Archaemetzincin from Haloarcula marismortui belongs to a family of zinc metalloproteases. The site considered here is a cleft with an exposed strand edge, a histidine-bearing helix and an arginine-rich loop along one rim.

Target sequence: MHVDIVPVGEVSAQVKREASDGLRSVYDCEVSMHEPQSIPAGAYDGDRDQYRAEEFIDLARRVGSGGKNIAITPKDLFYRRRNYVFGLAYLGGSGSVISTYRLQTSSDGGFSNRSAGEIFSQRVRKEVVHEVGHTLGLEHCDNKRCVMNFSPTVRQVDVKEVSLCGSCQRNVL

Starting minibinder, 63 residues: RIFAKLSKKEKRRYRRLAVKLRDRFGLDDVPILIANGGDPDLEDEDFDENFEKLMAAIEAKLQ

Backbone model:
Amino acid sequence: MHVDIVPVGEVSAQVKREASDGLRSVYDCEVSMHEPQSIPAGAYDGDRDQYRAEEFIDLARRVGSGGKNIAITPKDLFYRRRNYVFGLAYLGGSGSVISTYRLQTSSDGGFSNRSAGEIFSQRVRKEVVHEVGHTLGLEHCDNKRCVMNFSPTVRQVDVKEVSLCGSCQRNVL
Amino acid sequence: RIFAKLSKKEKRRYRRLAVKLRDRFGLDDVPILIANGGDPDLEDEDFDENFEKLMAAIEAKLQ
């Protein structure tokens, strides 16, 4: 399996590294990092001050080489009537997107034994692994510790492992 | 809406069927989309719209 990562907008080296390393670690796949792309002009919704996630998926599918394609953007995304999304993917398809906008940490002032930078890096890694899992045909998992569990807020992201549970691993083999 | 009346297990079965049908008919550009984050209450509406688009594309291909 080959995954094409398509940065859209200004995406940090940290985010690119976590996305690539997470995919290689979990899926044992080859990863290509593409040159950054401009924000799709038609994606912005002024009433929401947010961007349509589908436009980023379409862009990633155009730039990628026909395998699995994942856009990564710092812009705040929505899908249909949802207030926001962390990500959106084809189920059993070639396109996906994540947004880092809502994965950011507020401060180092928490009582976590991990730094804000480590928390953010793990959130990016988990979300990338999650969306690529959908492109492989994985649906949301009922196991709250599985990376494939639906996560409405970062609190649910933070309790998940970065890896697939045993059941989800068997479904992709 | 039909999908909203289904059990969680039945919804999962129909999503798998939709993916298989898309692949069987070579409709790789028809999105069957699934979202993470935000309000979870909208998942049924997302699938109903995706399924309608898929069925329309299949009907067009069978002509």

All structures and outcomes below are predictions, with no measured affinities behind them.

The binder lays a short strand, Ile32 to Asn36, along target Phe86 to Leu91. Its first helix faces target Leu91 and Glu139, while its second presents acidic side chains to target Arg80, Arg81 and Arg82. Each mutant is built on and compared with the reference, the best design so far, initially the starting sequence.

## Mutant 1

In R22T + I34Y + N50D, the original Arg22 hydrogen-bonds to the target backbone at Leu91 and Gly92, Ile34 rests against target His134 and His140, and Asn50 bonds to target Arg80. The result is a predicted loss. Tyr34 adds a hydrogen bond to target Glu139 and Asp50 a salt bridge to Arg80, but Thr22 makes no lasting contact. Losing the arginine or accommodating tyrosine may outweigh the additions.

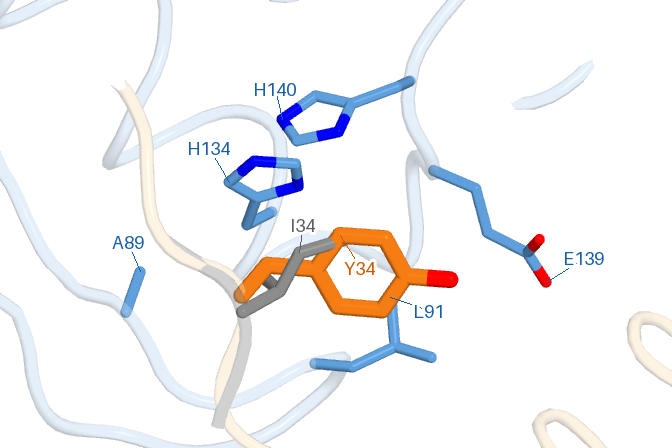
I34Y near target His134, Glu139 and His140, with the old side chain gray, the new orange and target residues blue. Only one of the repeated predictions is pictured each time, with dashes for its possible hydrogen bonds; the text counts only contacts that most of the models share.

## Mutant 2

I34L + D39N replaces the same strand isoleucine and loop residue Asp39, whose backbone bonds to target Arg82 and Asn83. A predicted gain makes this the reference. Leu34 lies against target Leu91 and His134, Asn39 pairs backbones with Asn83, and binder Asp41 gains a salt bridge to Arg82. Leucine's shape may fit better, though either replacement could be responsible.

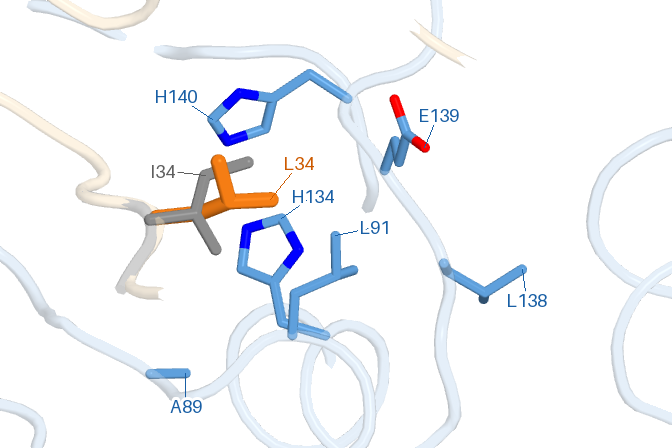
I34L among target Ala89, Leu91 and His134.

## Mutant 3

D29W + N36L + P40Y alters Asp29, salt-bridged to target Arg61; Asn36, hydrogen-bonded to target Glu127, Ser151 and the strand edge; and Pro40, which grazes the arginine loop. The predicted loss is large, and the binder cannot be placed reliably. Leucine's inability to form the side-chain bonds of Asn36 is one plausible cause.

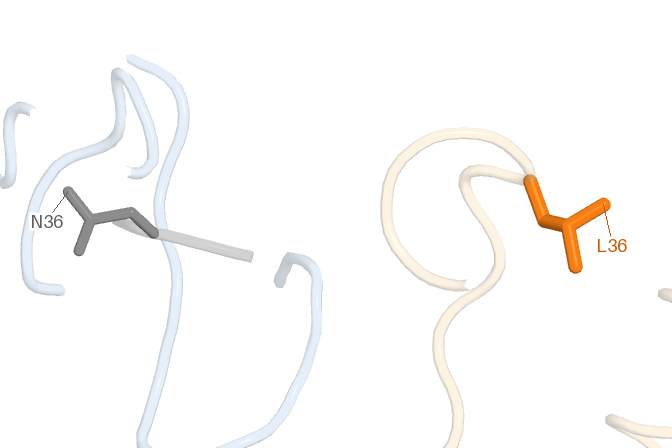
N36L, with the old binder laid onto the new pose and no target residue close enough to draw.

## Mutant 4

Before P31Y + E49Y, Pro31 leans on target Tyr90 and Glu49 forms a salt bridge with target Arg80. A loss is predicted. Tyr31 only brushes Tyr90, and Tyr49 touches Arg80 without complementing its charge, so both replacements may contribute.

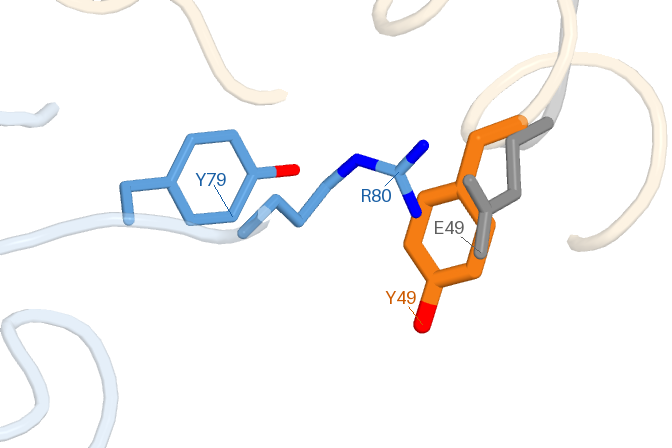
E49Y beside target Tyr79 and Arg80.

## Mutant 5

G38S adds a side chain to a loop glycine whose backbone bonds to target Pro152. It brings a predicted gain and joins the reference. Ser38 bonds instead to target Arg82, Asn83 and Tyr84. Its small hydroxyl group probably helps fasten the loop to exposed backbone on this rim.

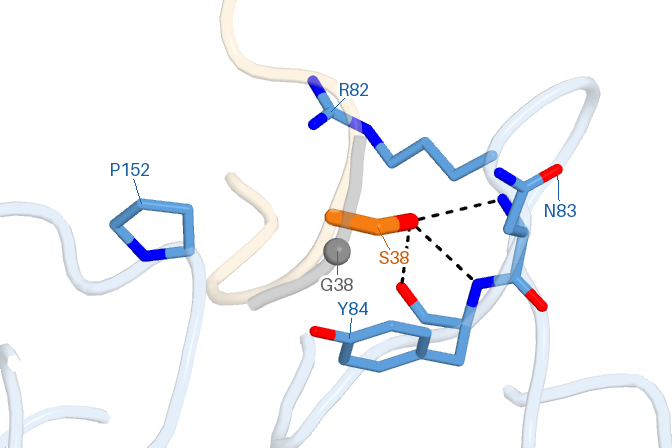
G38S with target Arg82, Asn83, Tyr84 and Pro152.

## Mutant 6

R16E + R22Y + N36Y replaces Arg16, which skims target Glu139, along with backbone-binding Arg22 and Asn36, seated against target Glu127 and His130. A large predicted loss follows, with no dependable binding pose. Both mutants lacking Asn36 behave this way, suggesting that its polar niche needs a compact amide, although neither isolates the position.

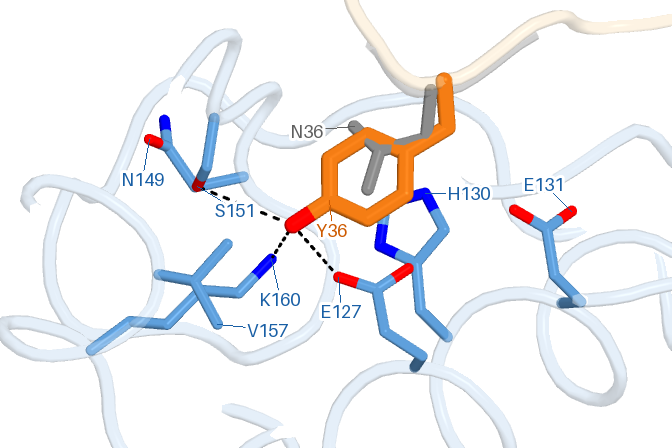
N36Y near target Glu127, His130 and Ser151.

## Mutant 7

L33F enlarges a strand residue lying against target Tyr79, Leu88 and Tyr90. Predicted binding is essentially unchanged, and the reference stays. The ring also reaches target Glu54, Ile57 and Ala89, but contacts lost elsewhere, with target Arg61 and Ser151, may cancel the benefit.

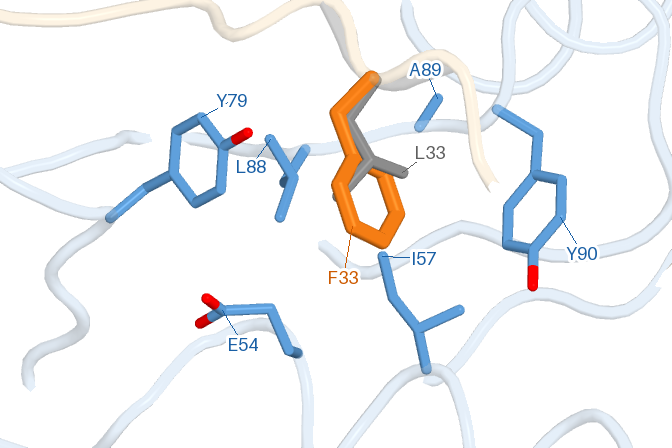
L33F among target Glu54, Ile57, Tyr79 and Tyr90.

## Mutant 8

R12I + L33F + N50D combines that replacement with changes to Arg12, against target Glu139, and Asn50, now only brushing target Tyr79. A slight predicted gain carries all three forward. Ile12 keeps the Glu139 contact, Phe33 again reaches further, and Asp50 forms a salt bridge with target Arg80. Since L33F alone is neutral, the gain seems to need at least one companion.

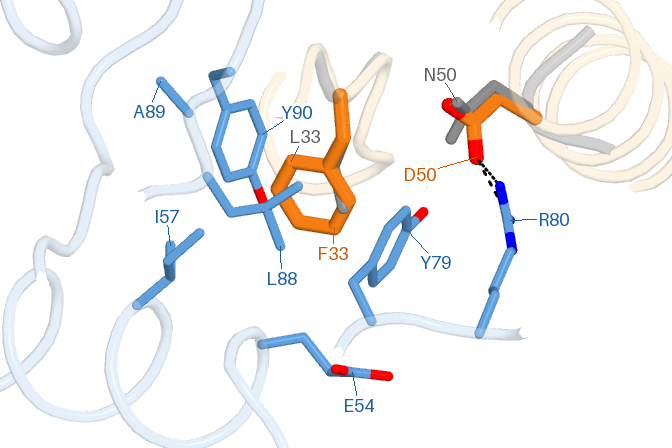
L33F and N50D with target Ile57, Tyr79, Arg80 and Tyr90.

## Mutant 9

K8M removes a first-helix lysine salt-bridged to target Asp142. Neither gain nor loss is predicted, so Lys8 stays. Met8 finds no steady partner, suggesting that this charge pair contributes little.

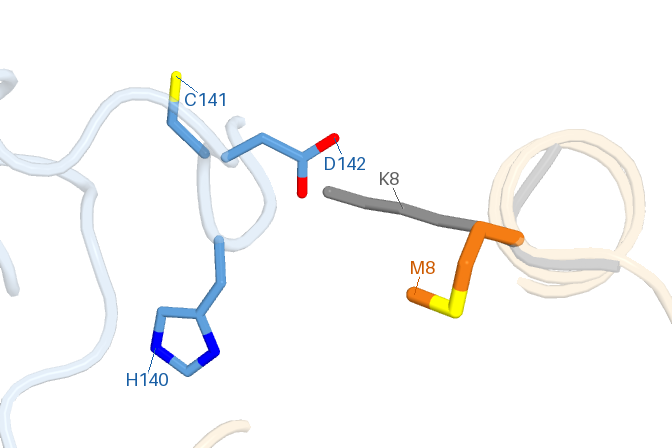
K8M near target His140, Cys141 and Asp142.

## Mutant 10

I12K + P40E + L42E puts charges where Ile12 meets target Glu139, Pro40 meets target Phe150, and Leu42 meets target Arg81 and Arg82. The prediction holds level, and the reference stands. Those contacts persist, and Glu42 adds a salt bridge to Arg81. Such a pair may barely repay the cost of shedding water.

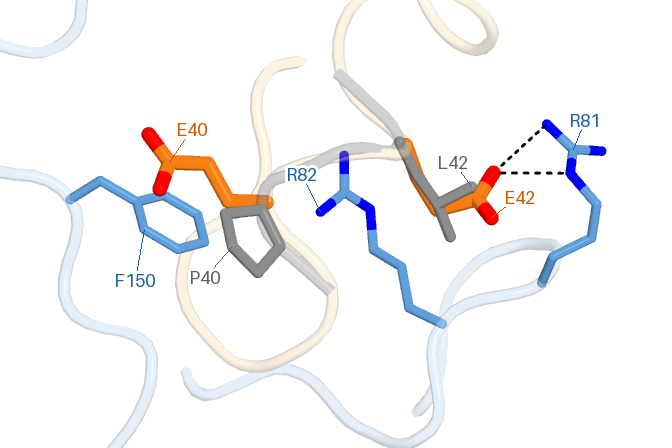
L42E and P40E beside target Arg81, Arg82 and Phe150.

## Mutant 11

I2L + Y14K + R16Q changes residues in and before the first helix, none in steady contact with the target. The mutant shows a slight predicted gain and becomes the reference. Only Gln16 engages the target, hydrogen-bonding to Glu139 and the Gly137 backbone. That may explain the gain, though the other replacements could act indirectly.

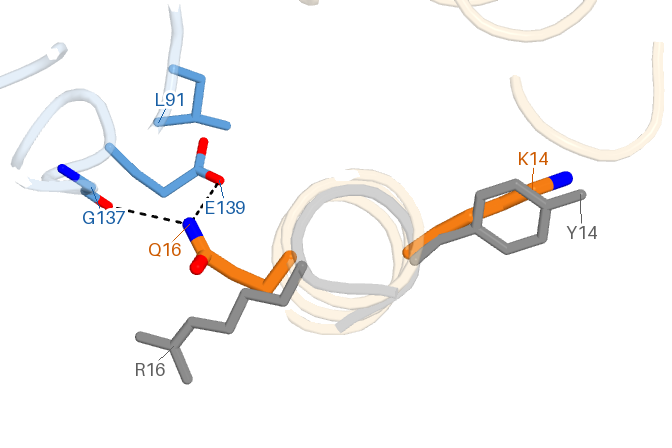
R16Q and Y14K with target Leu91, Gly137 and Glu139.

## Mutant 12

Q16Y + V30W + D50W substitutes aromatics for that glutamine, for Val30, which grazes target Tyr90, and for Asp50, paired with target Arg80. The outcome is a large predicted loss. Tyr16 disengages, Trp30 adds little contact, and Trp50 touches target Tyr79 and Arg80 without a salt bridge. Added bulk and lost polar bonds probably combine.

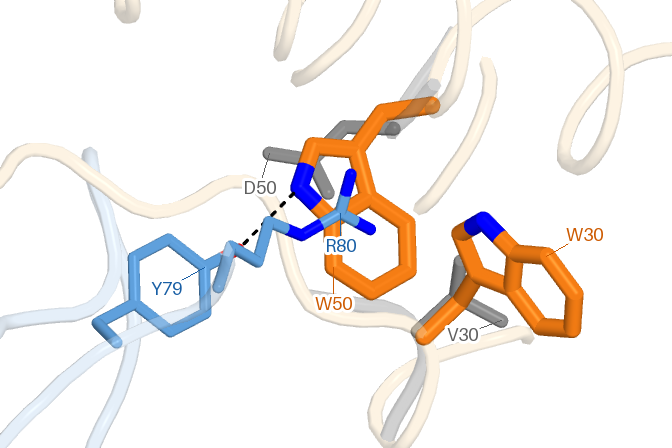
D50W and V30W with target Tyr79 and Arg80.

## Mutant 13

K5G trims a loop lysine that has no stable target contact. Predicted binding scarcely moves, and the replacement is dropped. Gly5 likewise has no partner, consistent with a position outside the interface.

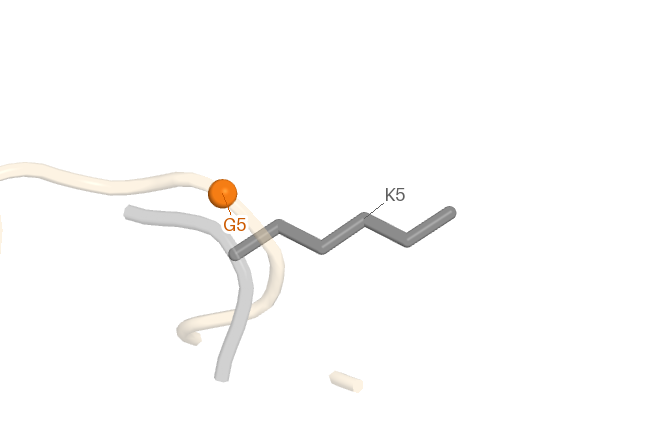
K5G, with no target residue near enough to draw.

## Mutant 14

E45A + D48E acts on the second helix, where Glu45 forms a salt bridge with target Arg81 and Asp48 has no steady partner. Both replacements enter the reference on a slight predicted gain. Neither new residue holds the target, so contacts do not explain it; greater helix stability is a possibility.

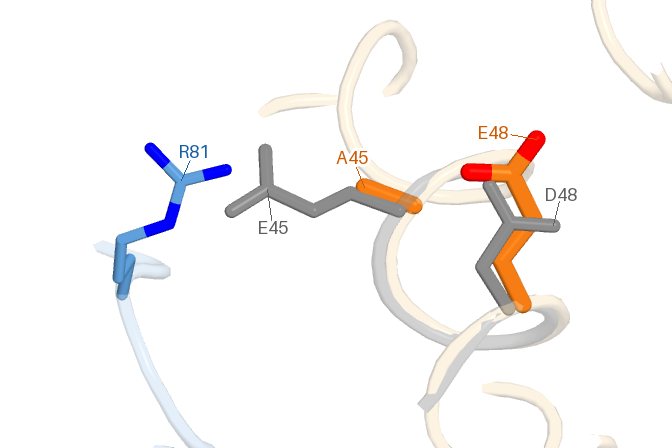
E45A and D48E with target Arg81.

## Mutant 15

In P31W + I32S + E49D, the outgoing residues touch target Tyr90, Leu91 and Arg80, respectively. This mutant suffers a large predicted loss. Trp31 spreads onto target Asp58 and Arg61, while binder Asp29 loses its bonds to Arg61 and Tyr90. Ser32 keeps only the backbone pairing, and Asp49 shifts its salt bridge to target Arg81. A disturbed entry into the binder's strand may be responsible.

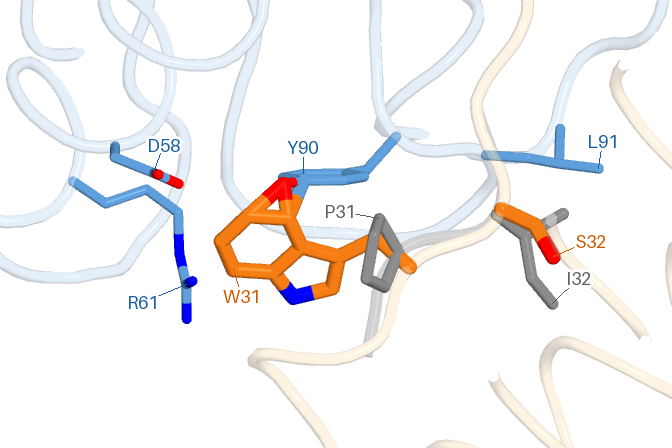
I32S and P31W near target Asp58, Arg61, Tyr90 and Leu91.

## Mutant 16

V19S + P40M replaces Val19, against target Leu91, and Pro40, against target Phe150. The prediction is a loss. Met40 still meets Phe150, while Ser19 trades nonpolar packing for a hydrogen bond to the Leu91 backbone. Uncovering that leucine may be costly, as may losing proline's rigidity.

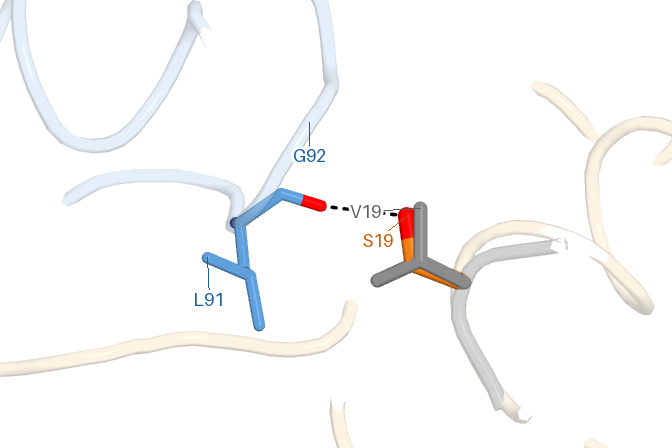
V19S beside target Leu91 and Gly92.

## Mutant 17

Q16K + F33H + S38G changes the glutamine bonded to target Gly137 and Glu139, the ring beside target Leu88, and the serine holding the rim. Together they give a predicted loss. Lys16 disengages, His33 bonds to target Tyr79 but no longer reaches target Glu54 or Ile57, and Gly38 returns to target Pro152. Undoing the favorable G38S probably accounts for part of it.

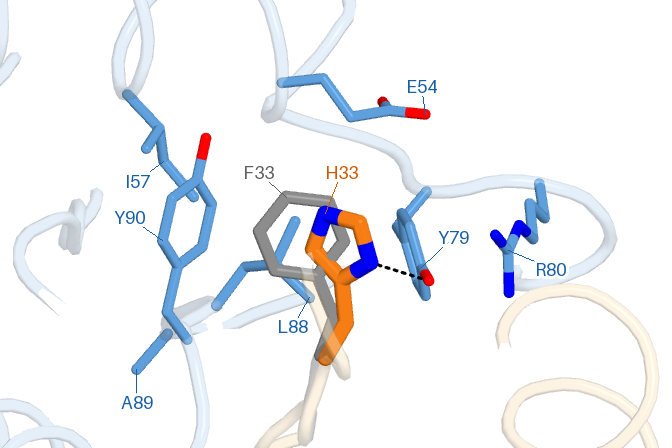
F33H among target Glu54, Ile57, Tyr79 and Leu88.

## Mutant 18

Q16Y + V19W replaces the same glutamine and the valine covering target Leu91. No appreciable change is predicted, and the reference remains. Tyr16 loses the hydrogen bonds, while Trp19 spans target Leu91, Gly92 and Gly137. Broader packing may compensate, or those bonds may be worth little.

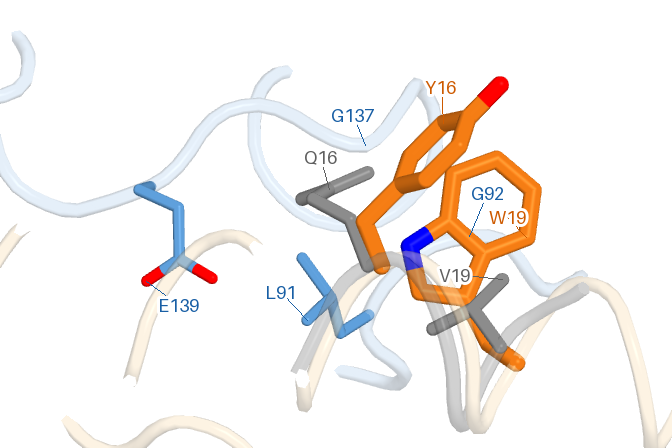
V19W and Q16Y with target Leu91, Gly92, Gly137 and Glu139.

## The resulting design

Mutant 14 is the best overall, with a large predicted gain over the start. It carries I2L + R12I + Y14K + R16Q + L33F + I34L + G38S + D39N + E45A + D48E + N50D.

Final sequence: RLFAKLSKKEKIRKRQLAVKLRDRFGLDDVPIFLANGSNPDLEDADFEEDFEKLMAAIEAKLQ

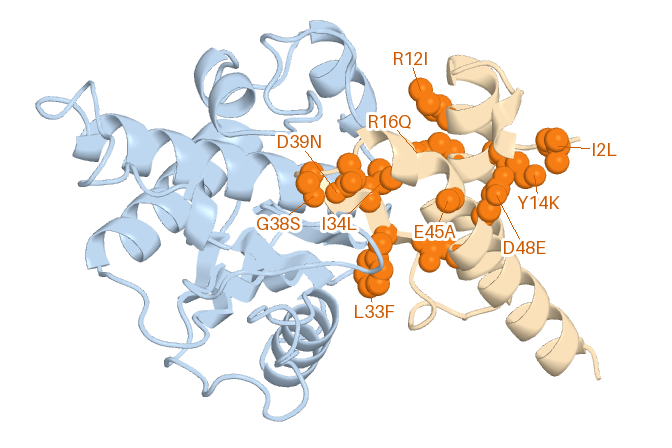
The final complex, with the target pale blue, the binder pale orange and side chains that differ from the start as orange spheres.

The predictions favor a binder strand paired with the target's strand edge and bearing nonpolar side chains: isoleucine at 32, phenylalanine or leucine at 33, and leucine at 34. Compact polar residues follow, Asn36 beside target Glu127 and Ser38 against the rim backbone. Only the serine's benefit is shown by a single replacement.

On the flanks, they favor nonpolar cover for target Leu91 from binder position 19, Arg22 reaching the nearby backbone, and acidic binder residues 46, 49 and 50 around target Arg80. Salt bridges from binder positions 8 and 45 appear dispensable. Judging from combined replacements, the changes to avoid are nonpolar or bulky residues at binder position 36, large aromatics at 29 to 31, serine at 19 or 32, and aromatics in place of the acids facing target Arg80.